Client: A phenylalanine sits in the middle of the helical site on my target, a DUF2634 domain-containing protein from Lachnospiraceae. I have a 79-residue minibinder against it.

The target sequence: MRTVIIKVDSKEAEYIERLDYERGFTKDVLQRIIESHMDDPGVVNSETFKAYQKQGVELDAQFKMAVTELEQKYIPDTLKGHKIRWNLEYKTAELKVDILCNCEIEGIK

The starting binder: NKITQKEFDEEIKMIFKLYRKAEKIVNKLRKKLSDEERKELMRKVRAIIFGIIVNRLKNGSSIEDAIKELKRIIKRMAQ

Predicted complex (target, then binder):
């Protein structure tokens, strides 16, 4: 499996990392509250609970949008036509693009 | 034991406030820890935050004291 490494702006990577952590925490905490109070449905009808649930939806949307913008900015069009998967490594600010096909791609062995 | 609406709202607000502080502290460890190590540390931090909130409710500890305790725990876990 061939892997292409693309350096991205560190501030953009840090922003995405913060969204990733906040959205994950928000989802996990709300789920733990539901599980801890399964016998009391009034808990999930709390306006405070609903406010944090809405915040979680907004964080998830912001994260997905930021990831889409990063993909559009940094991943070359020559790769987008092929089966790829990628992840962003936050510490190094590197997009690691795995090429899942045996396709001939210009400049890639 | 059933909690009041006021106690529940306070609990939720405290949990998110403590997590936000913990996330900032763990972010300062970017140079020392890998992405996977920081992710695992944050998972452990979530469990610890629930413990701190329970102790605060029982003992009346201030939110500032809870933050100090969280900082000590995170630093020890990162060693």
């Amino acid at each position: 499996m061939r892997t292409v490494i693309i350096k991205v702006d560190s501030k953009e990577a840090e922003y995405i990392e913060r969204l990733d952590y906040e959205r994950g925490f928000t989802k996990d905490v709300l789920q733990r509250i539901i599980e801890s109070h399964m016998d009391d449905p009034g808990v999930v009808n709390s306006e405070t609970f609903k406010a944090y649930q809405k915040q979680g939806v907004e964080l998830d949307a912001q994260f997905k949008m930021a990831v889409t913008e990063l993909e559009q900015k940094y991943i070359p069009d020559t790769l987008k036509g092929h089966k790829i998967r990628w992840n962003l490594e936050y510490k190094t600010a590197e997009l690691k693009v795995d090429i899942l096909c045996n396709c001939e791609i210009e400049g890639i062995k | 034991n059933k909690i009041t609406q006021k106690e529940f709202d306070e609990e939720i607000k405290m949990i998110f406030k403590l997590y936000r502080k913990a996330e900032k502290i763990v972010n300062k460890l970017r140079k020392k820890l890998s992405d996977e190590e920081r992710k695992e540390l944050m998972r452990k931090v979530r469990a610890i935050i629930f413990g701190i909130i329970v102790n605060r409710l029982k003992n009346g500890s201030s939110i500032e004291d809870a933050i100090k305790e969280l900082k000590r725990i995170i630093k020890r876990m990162a060693q």

Consultant: That residue is target Phe25, which both binder helices reach. The structures and binding changes I describe are all computed, with nothing measured at the bench.

Client: Binder Gln5 hydrogen-bonds to target Ser46, and binder Arg20 forms a salt bridge with target Glu22. What happens to binding if we go with Q5D+R20Y?

Consultant: It is predicted to improve greatly, so this variant becomes the parent sequence. Asp5 hydrogen-bonds to target Thr48, while Tyr20 both hydrogen-bonds to Glu22 and rests against it. Aspartate often suits the start of a helix, where Thr48 lies, but this variant cannot apportion the credit.

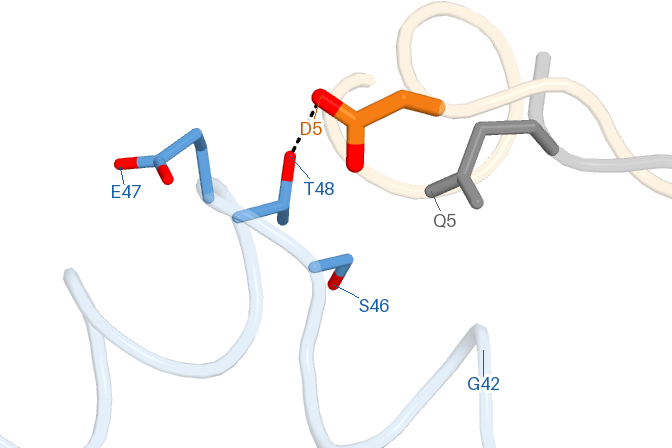
Q5D beside target Ser46, Glu47 and Thr48, with the old side chain gray, the new one orange and target residues blue. These views use one predicted model apiece and draw its polar contacts as dashes; the text counts only contacts that most of the models share.

Client: Leu33, in the loop between the binder's helices, only grazes target Lys91. Is binding preserved in the L33N variant?

Consultant: No, predicted binding is sharply reduced. Asn33 grazes Lys91 too, so the contacts don't explain the loss.

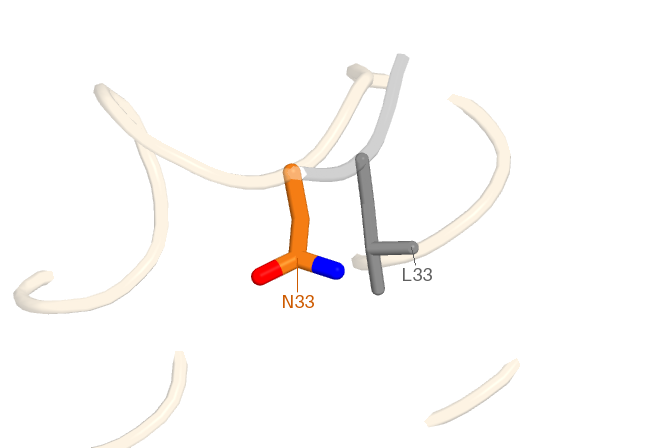
L33N, with no target residue close enough to draw.

Client: Binder Asp5 bonds to target Thr48, and Phe50, in the second binder helix, lies against target Val29 and Arg32. If D5Q+F50L were built, would it beat the parent sequence?

Consultant: Probably not; it is expected to fall short. Gln5 only brushes target Ser46 and Thr48, and Leu50 meets target Asp28 and Val29. Either the lost hydrogen bond or the missing ring could be responsible.

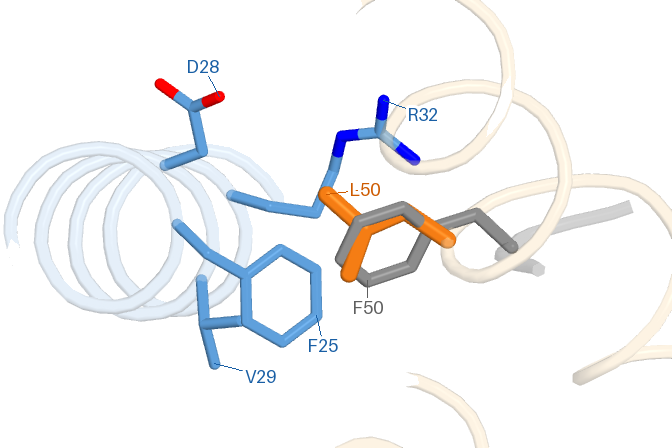
F50L among target Phe25, Asp28, Val29 and Arg32.

Client: Consider L33Q, at the loop leucine that skims target Lys91. Does it raise, lower or preserve binding?

Consultant: It lowers predicted binding severely, although Gln33 skims Lys91 in the same way. With two polar amides failing here, I suspect leucine's hydrophobic bulk helps hold the binder's own helices in position.

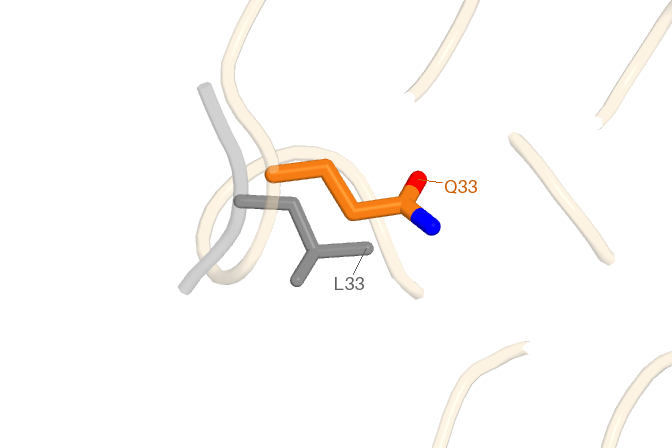
L33Q, with no target residue within drawing range.

Client: Phe8, in the first binder helix, sits against target Ile33, Val43, Thr48 and Phe49. Does F8L bind less or more avidly than the parent sequence?

Consultant: More avidly, by prediction, and the mutation is carried forward. Leu8 keeps only Ile33 and Thr48, but binder Lys2 now reaches target Asp40, and binder Ile3 reaches target His37. A smaller hydrophobic side chain may let the binder's N-terminus settle closer.

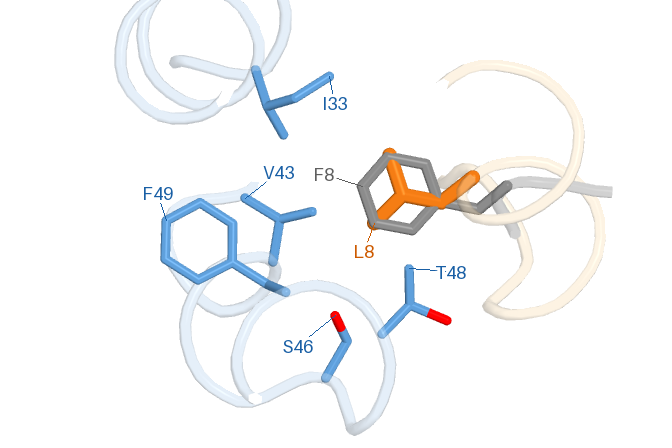
F8L near target Ile33, Val43, Thr48 and Phe49.

Client: Binder Tyr19 contacts target Tyr21, Glu22 and Phe25, and hydrogen-bonds to the Glu22 backbone. Predict the direction in which Y19F shifts affinity.

Consultant: Downward; modelled affinity drops. Phe19 keeps those neighbours but has no hydroxyl for the backbone bond, which plausibly accounts for the cost.

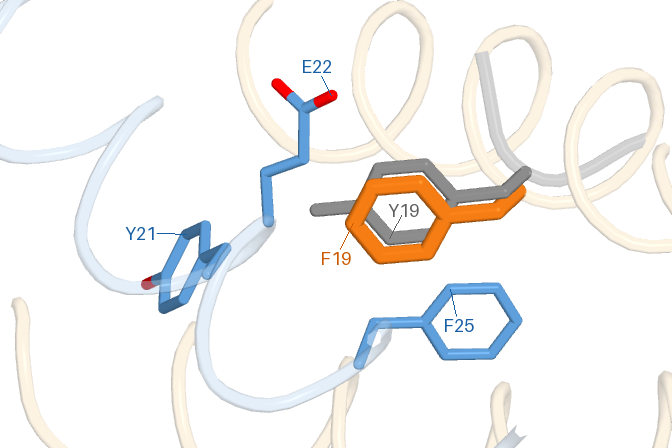
Y19F against target Tyr21, Glu22 and Phe25.

Client: Ile3, in the binder's opening loop, touches target His37, and binder Asp9 touches target Thr48. What happens with I3T+D9N?

Consultant: Nothing really; predicted binding is roughly unchanged, and the parent sequence stays. Thr3 hydrogen-bonds to His37, and Asn9 still touches Thr48. Elsewhere, binder Ile15 loses target Phe25, so gains and losses may cancel.

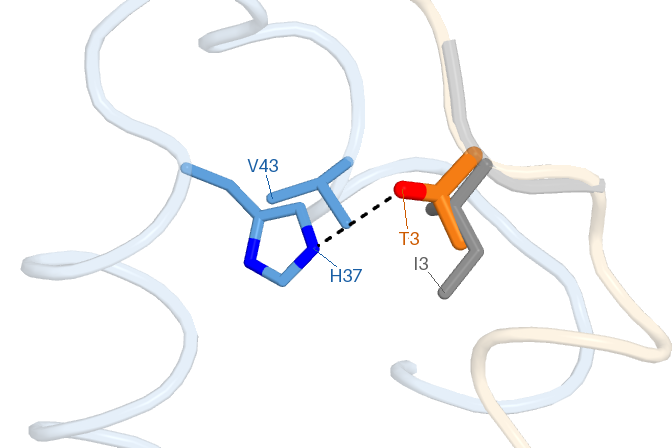
I3T near target His37 and Val43.

Client: Gly51, in the second binder helix, has no lasting contact with the target. Is binding preserved in G51N?

Consultant: Yes, essentially preserved in the prediction, so glycine remains. Asn51 gains a hydrogen bond to target Arg32, but an exposed bond may do little more than replace bonds to water.

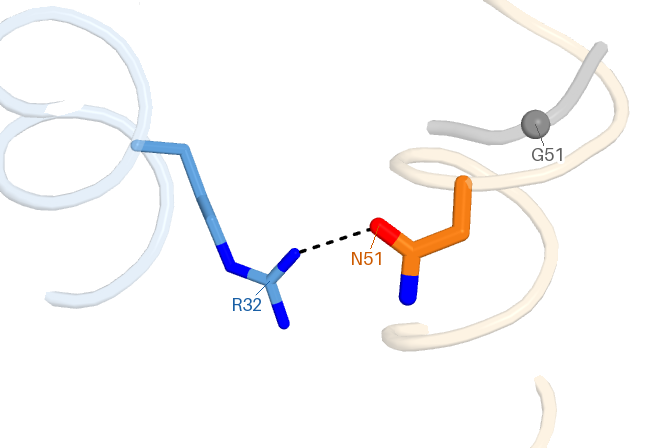
G51N beside target Arg32.

Client: Binder Leu8 nestles against target Ile33 and Thr48. Would an L8Q variant beat the parent sequence?

Consultant: Probably not; it is predicted to fall far short. The binder adopts a different pose, with Gln8 against target Ala51. A polar amide seems unable to hold the hydrophobic patch around Ile33, which accepts both leucine and phenylalanine.

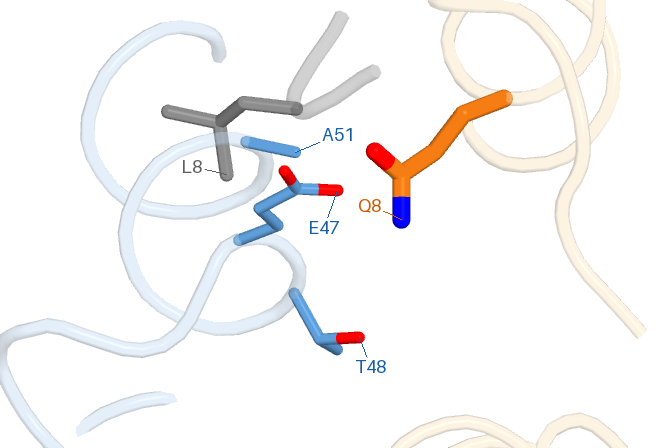
L8Q near target Glu47, Thr48 and Ala51, with the old binder laid onto the new pose.

Client: Binder Phe50 now spans target Phe25, Asp28, Val29 and Arg32. Consider F50L alone: does it raise, lower or preserve binding?

Consultant: It preserves computed binding, and Phe50 stays. Leu50 still covers Phe25 and Asp28, and its backbone hydrogen-bonds to Arg32, so the ring looks dispensable. That points to D5Q as the liability in D5Q+F50L, although the parent sequence has since gained F8L.

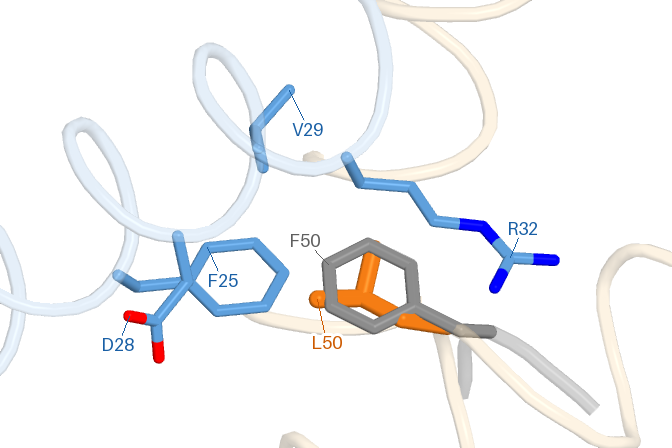
F50L beside target Phe25, Asp28, Val29 and Arg32.

Client: Ile12, in the first binder helix, fits against target Val29, Ile33 and Tyr52. Does I12V bind less or more avidly?

Consultant: More avidly, the predictions say, and it joins the parent sequence. Val12 keeps the same partners, while binder Asp5 gains a hydrogen bond to the target's Glu47 backbone and binder Ile49 reaches target Phe25. Removing a single carbon may let the helices seat more snugly.

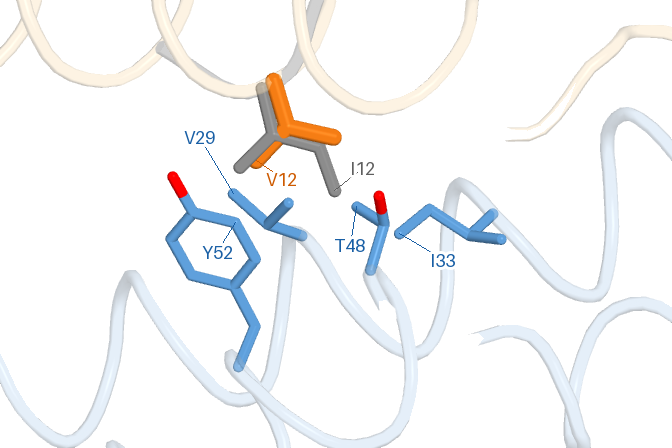
I12V among target Val29, Ile33, Thr48 and Tyr52.

Client: Next door, binder Glu11 forms a salt bridge with target Arg32. Which way does E11D shift affinity?

Consultant: Downward; affinity is expected to drop. Asp11 makes no stable contact with the target. The charge is the same, but the shorter side chain apparently cannot carry it to Arg32.

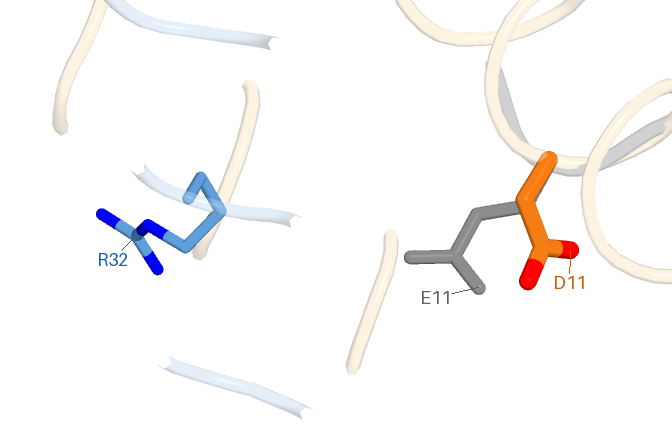
E11D near target Arg32.

Client: Lys39, in the second binder helix, just brushes target Tyr21. What happens to binding with K39R?

Consultant: Very little, as modelled, so lysine stays. Arg39 hydrogen-bonds to Tyr21 through its own backbone. Both side chains are long and positively charged, which may make them interchangeable here.

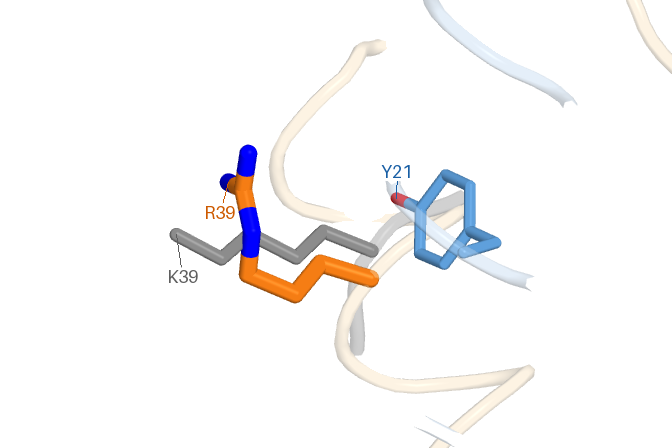
K39R beside target Tyr21.

Client: Back to binder Phe50, lying across target Phe25, Asp28, Val29 and Arg32. Is binding preserved in F50P?

Consultant: No, predicted binding is greatly reduced. Pro50 retains only Arg32. Unlike leucine, proline offers little reach and lacks the backbone NH a helix needs, so it probably both uncovers the patch and distorts the binder's second helix.

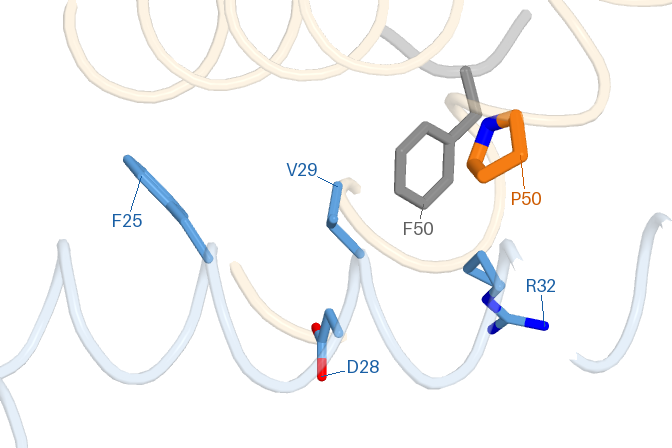
F50P facing target Phe25, Asp28, Val29 and Arg32.

Client: Binder Asp9 leans on target Thr48. Would D9N alone beat the parent sequence?

Consultant: Probably not; they are predicted to be even, and Asp9 remains. Asn9 keeps the Thr48 contact, suggesting that the negative charge matters little here.

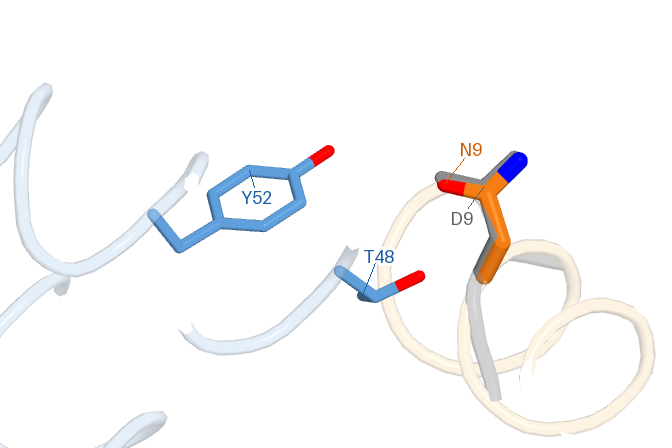
D9N near target Thr48 and Tyr52.

Client: Consider K39V, at the binder lysine that scarcely meets target Tyr21. Does it raise, lower or preserve binding?

Consultant: It lowers predicted binding steeply. Val39 actually settles against Tyr21, so the contacts offer no clear explanation. Valine branches close to the backbone and may suit this helix less well than lysine or arginine.

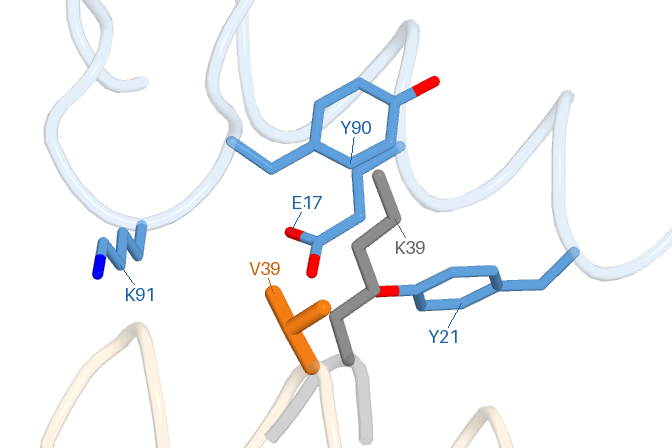
K39V near target Glu17, Tyr21, Tyr90 and Lys91, with the old binder laid onto the new pose.

Client: Binder Tyr20 rests on target Glu22 and hydrogen-bonds to it. Does the reversion Y20R bind less or more avidly than the parent sequence?

Consultant: Less avidly, by prediction. Arg20 restores the salt bridge, but the ring's packing is gone, and binder Phe50 loses target Phe25. This isolates a benefit from tyrosine, whose broad surface and hydroxyl seem worth more here than a complementary charge.

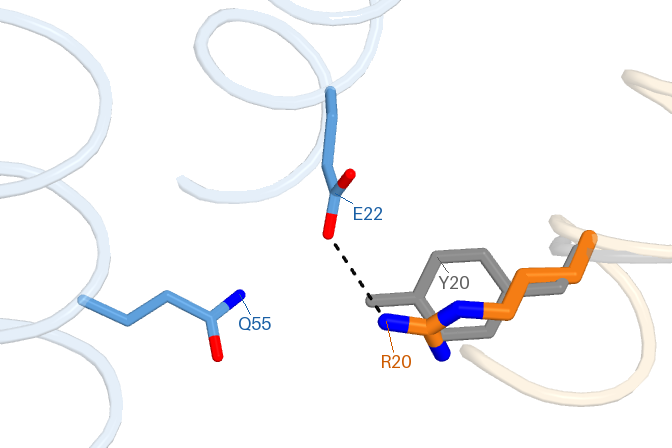
Y20R near target Glu22 and Gln55.

Client: Binder Tyr19 touches target Tyr21, Glu22 and Phe25, bonding to the Glu22 backbone, while binder Glu23 lies against target Arg18. Predict the direction for Y19F+E23L.

Consultant: Neither direction; computed affinity is about unchanged, and the parent sequence stands. Phe19 keeps its neighbours without the hydrogen bond, and Leu23 turns to Tyr21. Since Y19F alone weakens an earlier parent sequence, the new hydrophobic contact may compensate, but no variant tests E23L by itself.

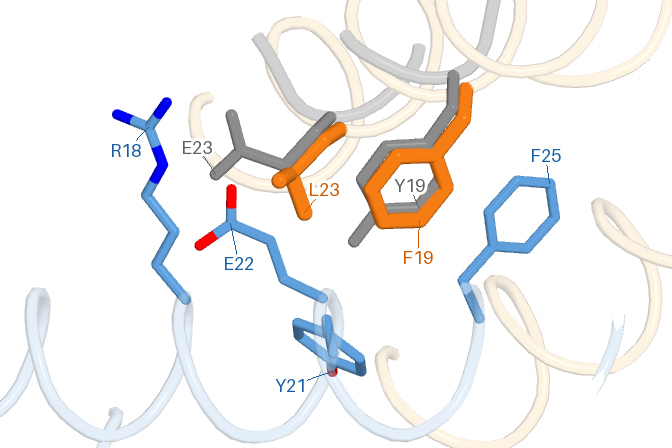
Y19F+E23L beside target Arg18, Tyr21, Glu22 and Phe25.

Client: Which design comes out best, and what does this target want from a binder?

Consultant: The best carries Q5D+F8L+I12V+R20Y. It is predicted to bind far better than the starting binder, with a confidently modelled interface.

Its sequence: NKITDKELDEEVKMIFKLYYKAEKIVNKLRKKLSDEERKELMRKVRAIIFGIIVNRLKNGSSIEDAIKELKRIIKRMAQ

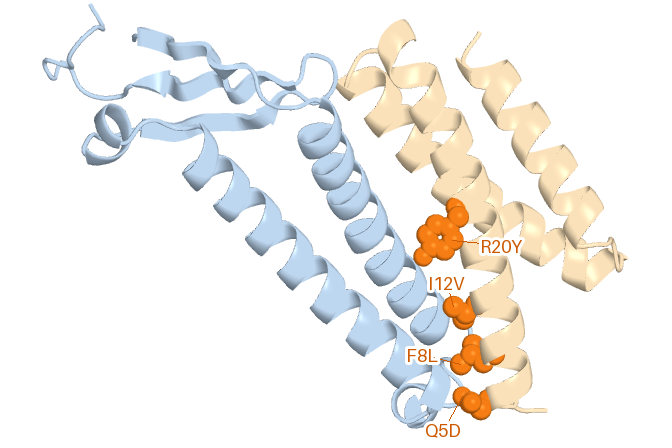
The whole final complex, with the target pale blue, the binder pale orange and side chains that differ from the start as orange spheres.

Consultant: The predictions favor a hydrophobic face over target Phe25, Val29, Ile33 and Tyr52. On the binder, that means modestly sized Leu8 and Val12, with phenylalanine or leucine at position 50. Binder Ile15, Phe16 and Ile49 complete this face, though no mutation tests them.

Around it, they favor polar groups with the right reach: binder Asp5 at target Glu47 and Thr48, binder Glu11 at target Arg32, and binder Tyr19 and Tyr20 at target Glu22. Salt bridges from binder Arg30 and Arg38 to target Glu17, and from binder Arg46 to target Asp28, are present but untested.

Even where contact is light, they favor keeping binder Leu33 and a long, positive side chain at 39. The substitutions to avoid in the binder are glutamine at 8, polar amides at 33, valine at 39 and proline at 50, with smaller predicted costs for aspartate at 11, arginine at 20 and, on its own, phenylalanine at 19. An extra hydrogen bond at the rim, as from binder position 3 or 51, brings no predicted gain in these variants.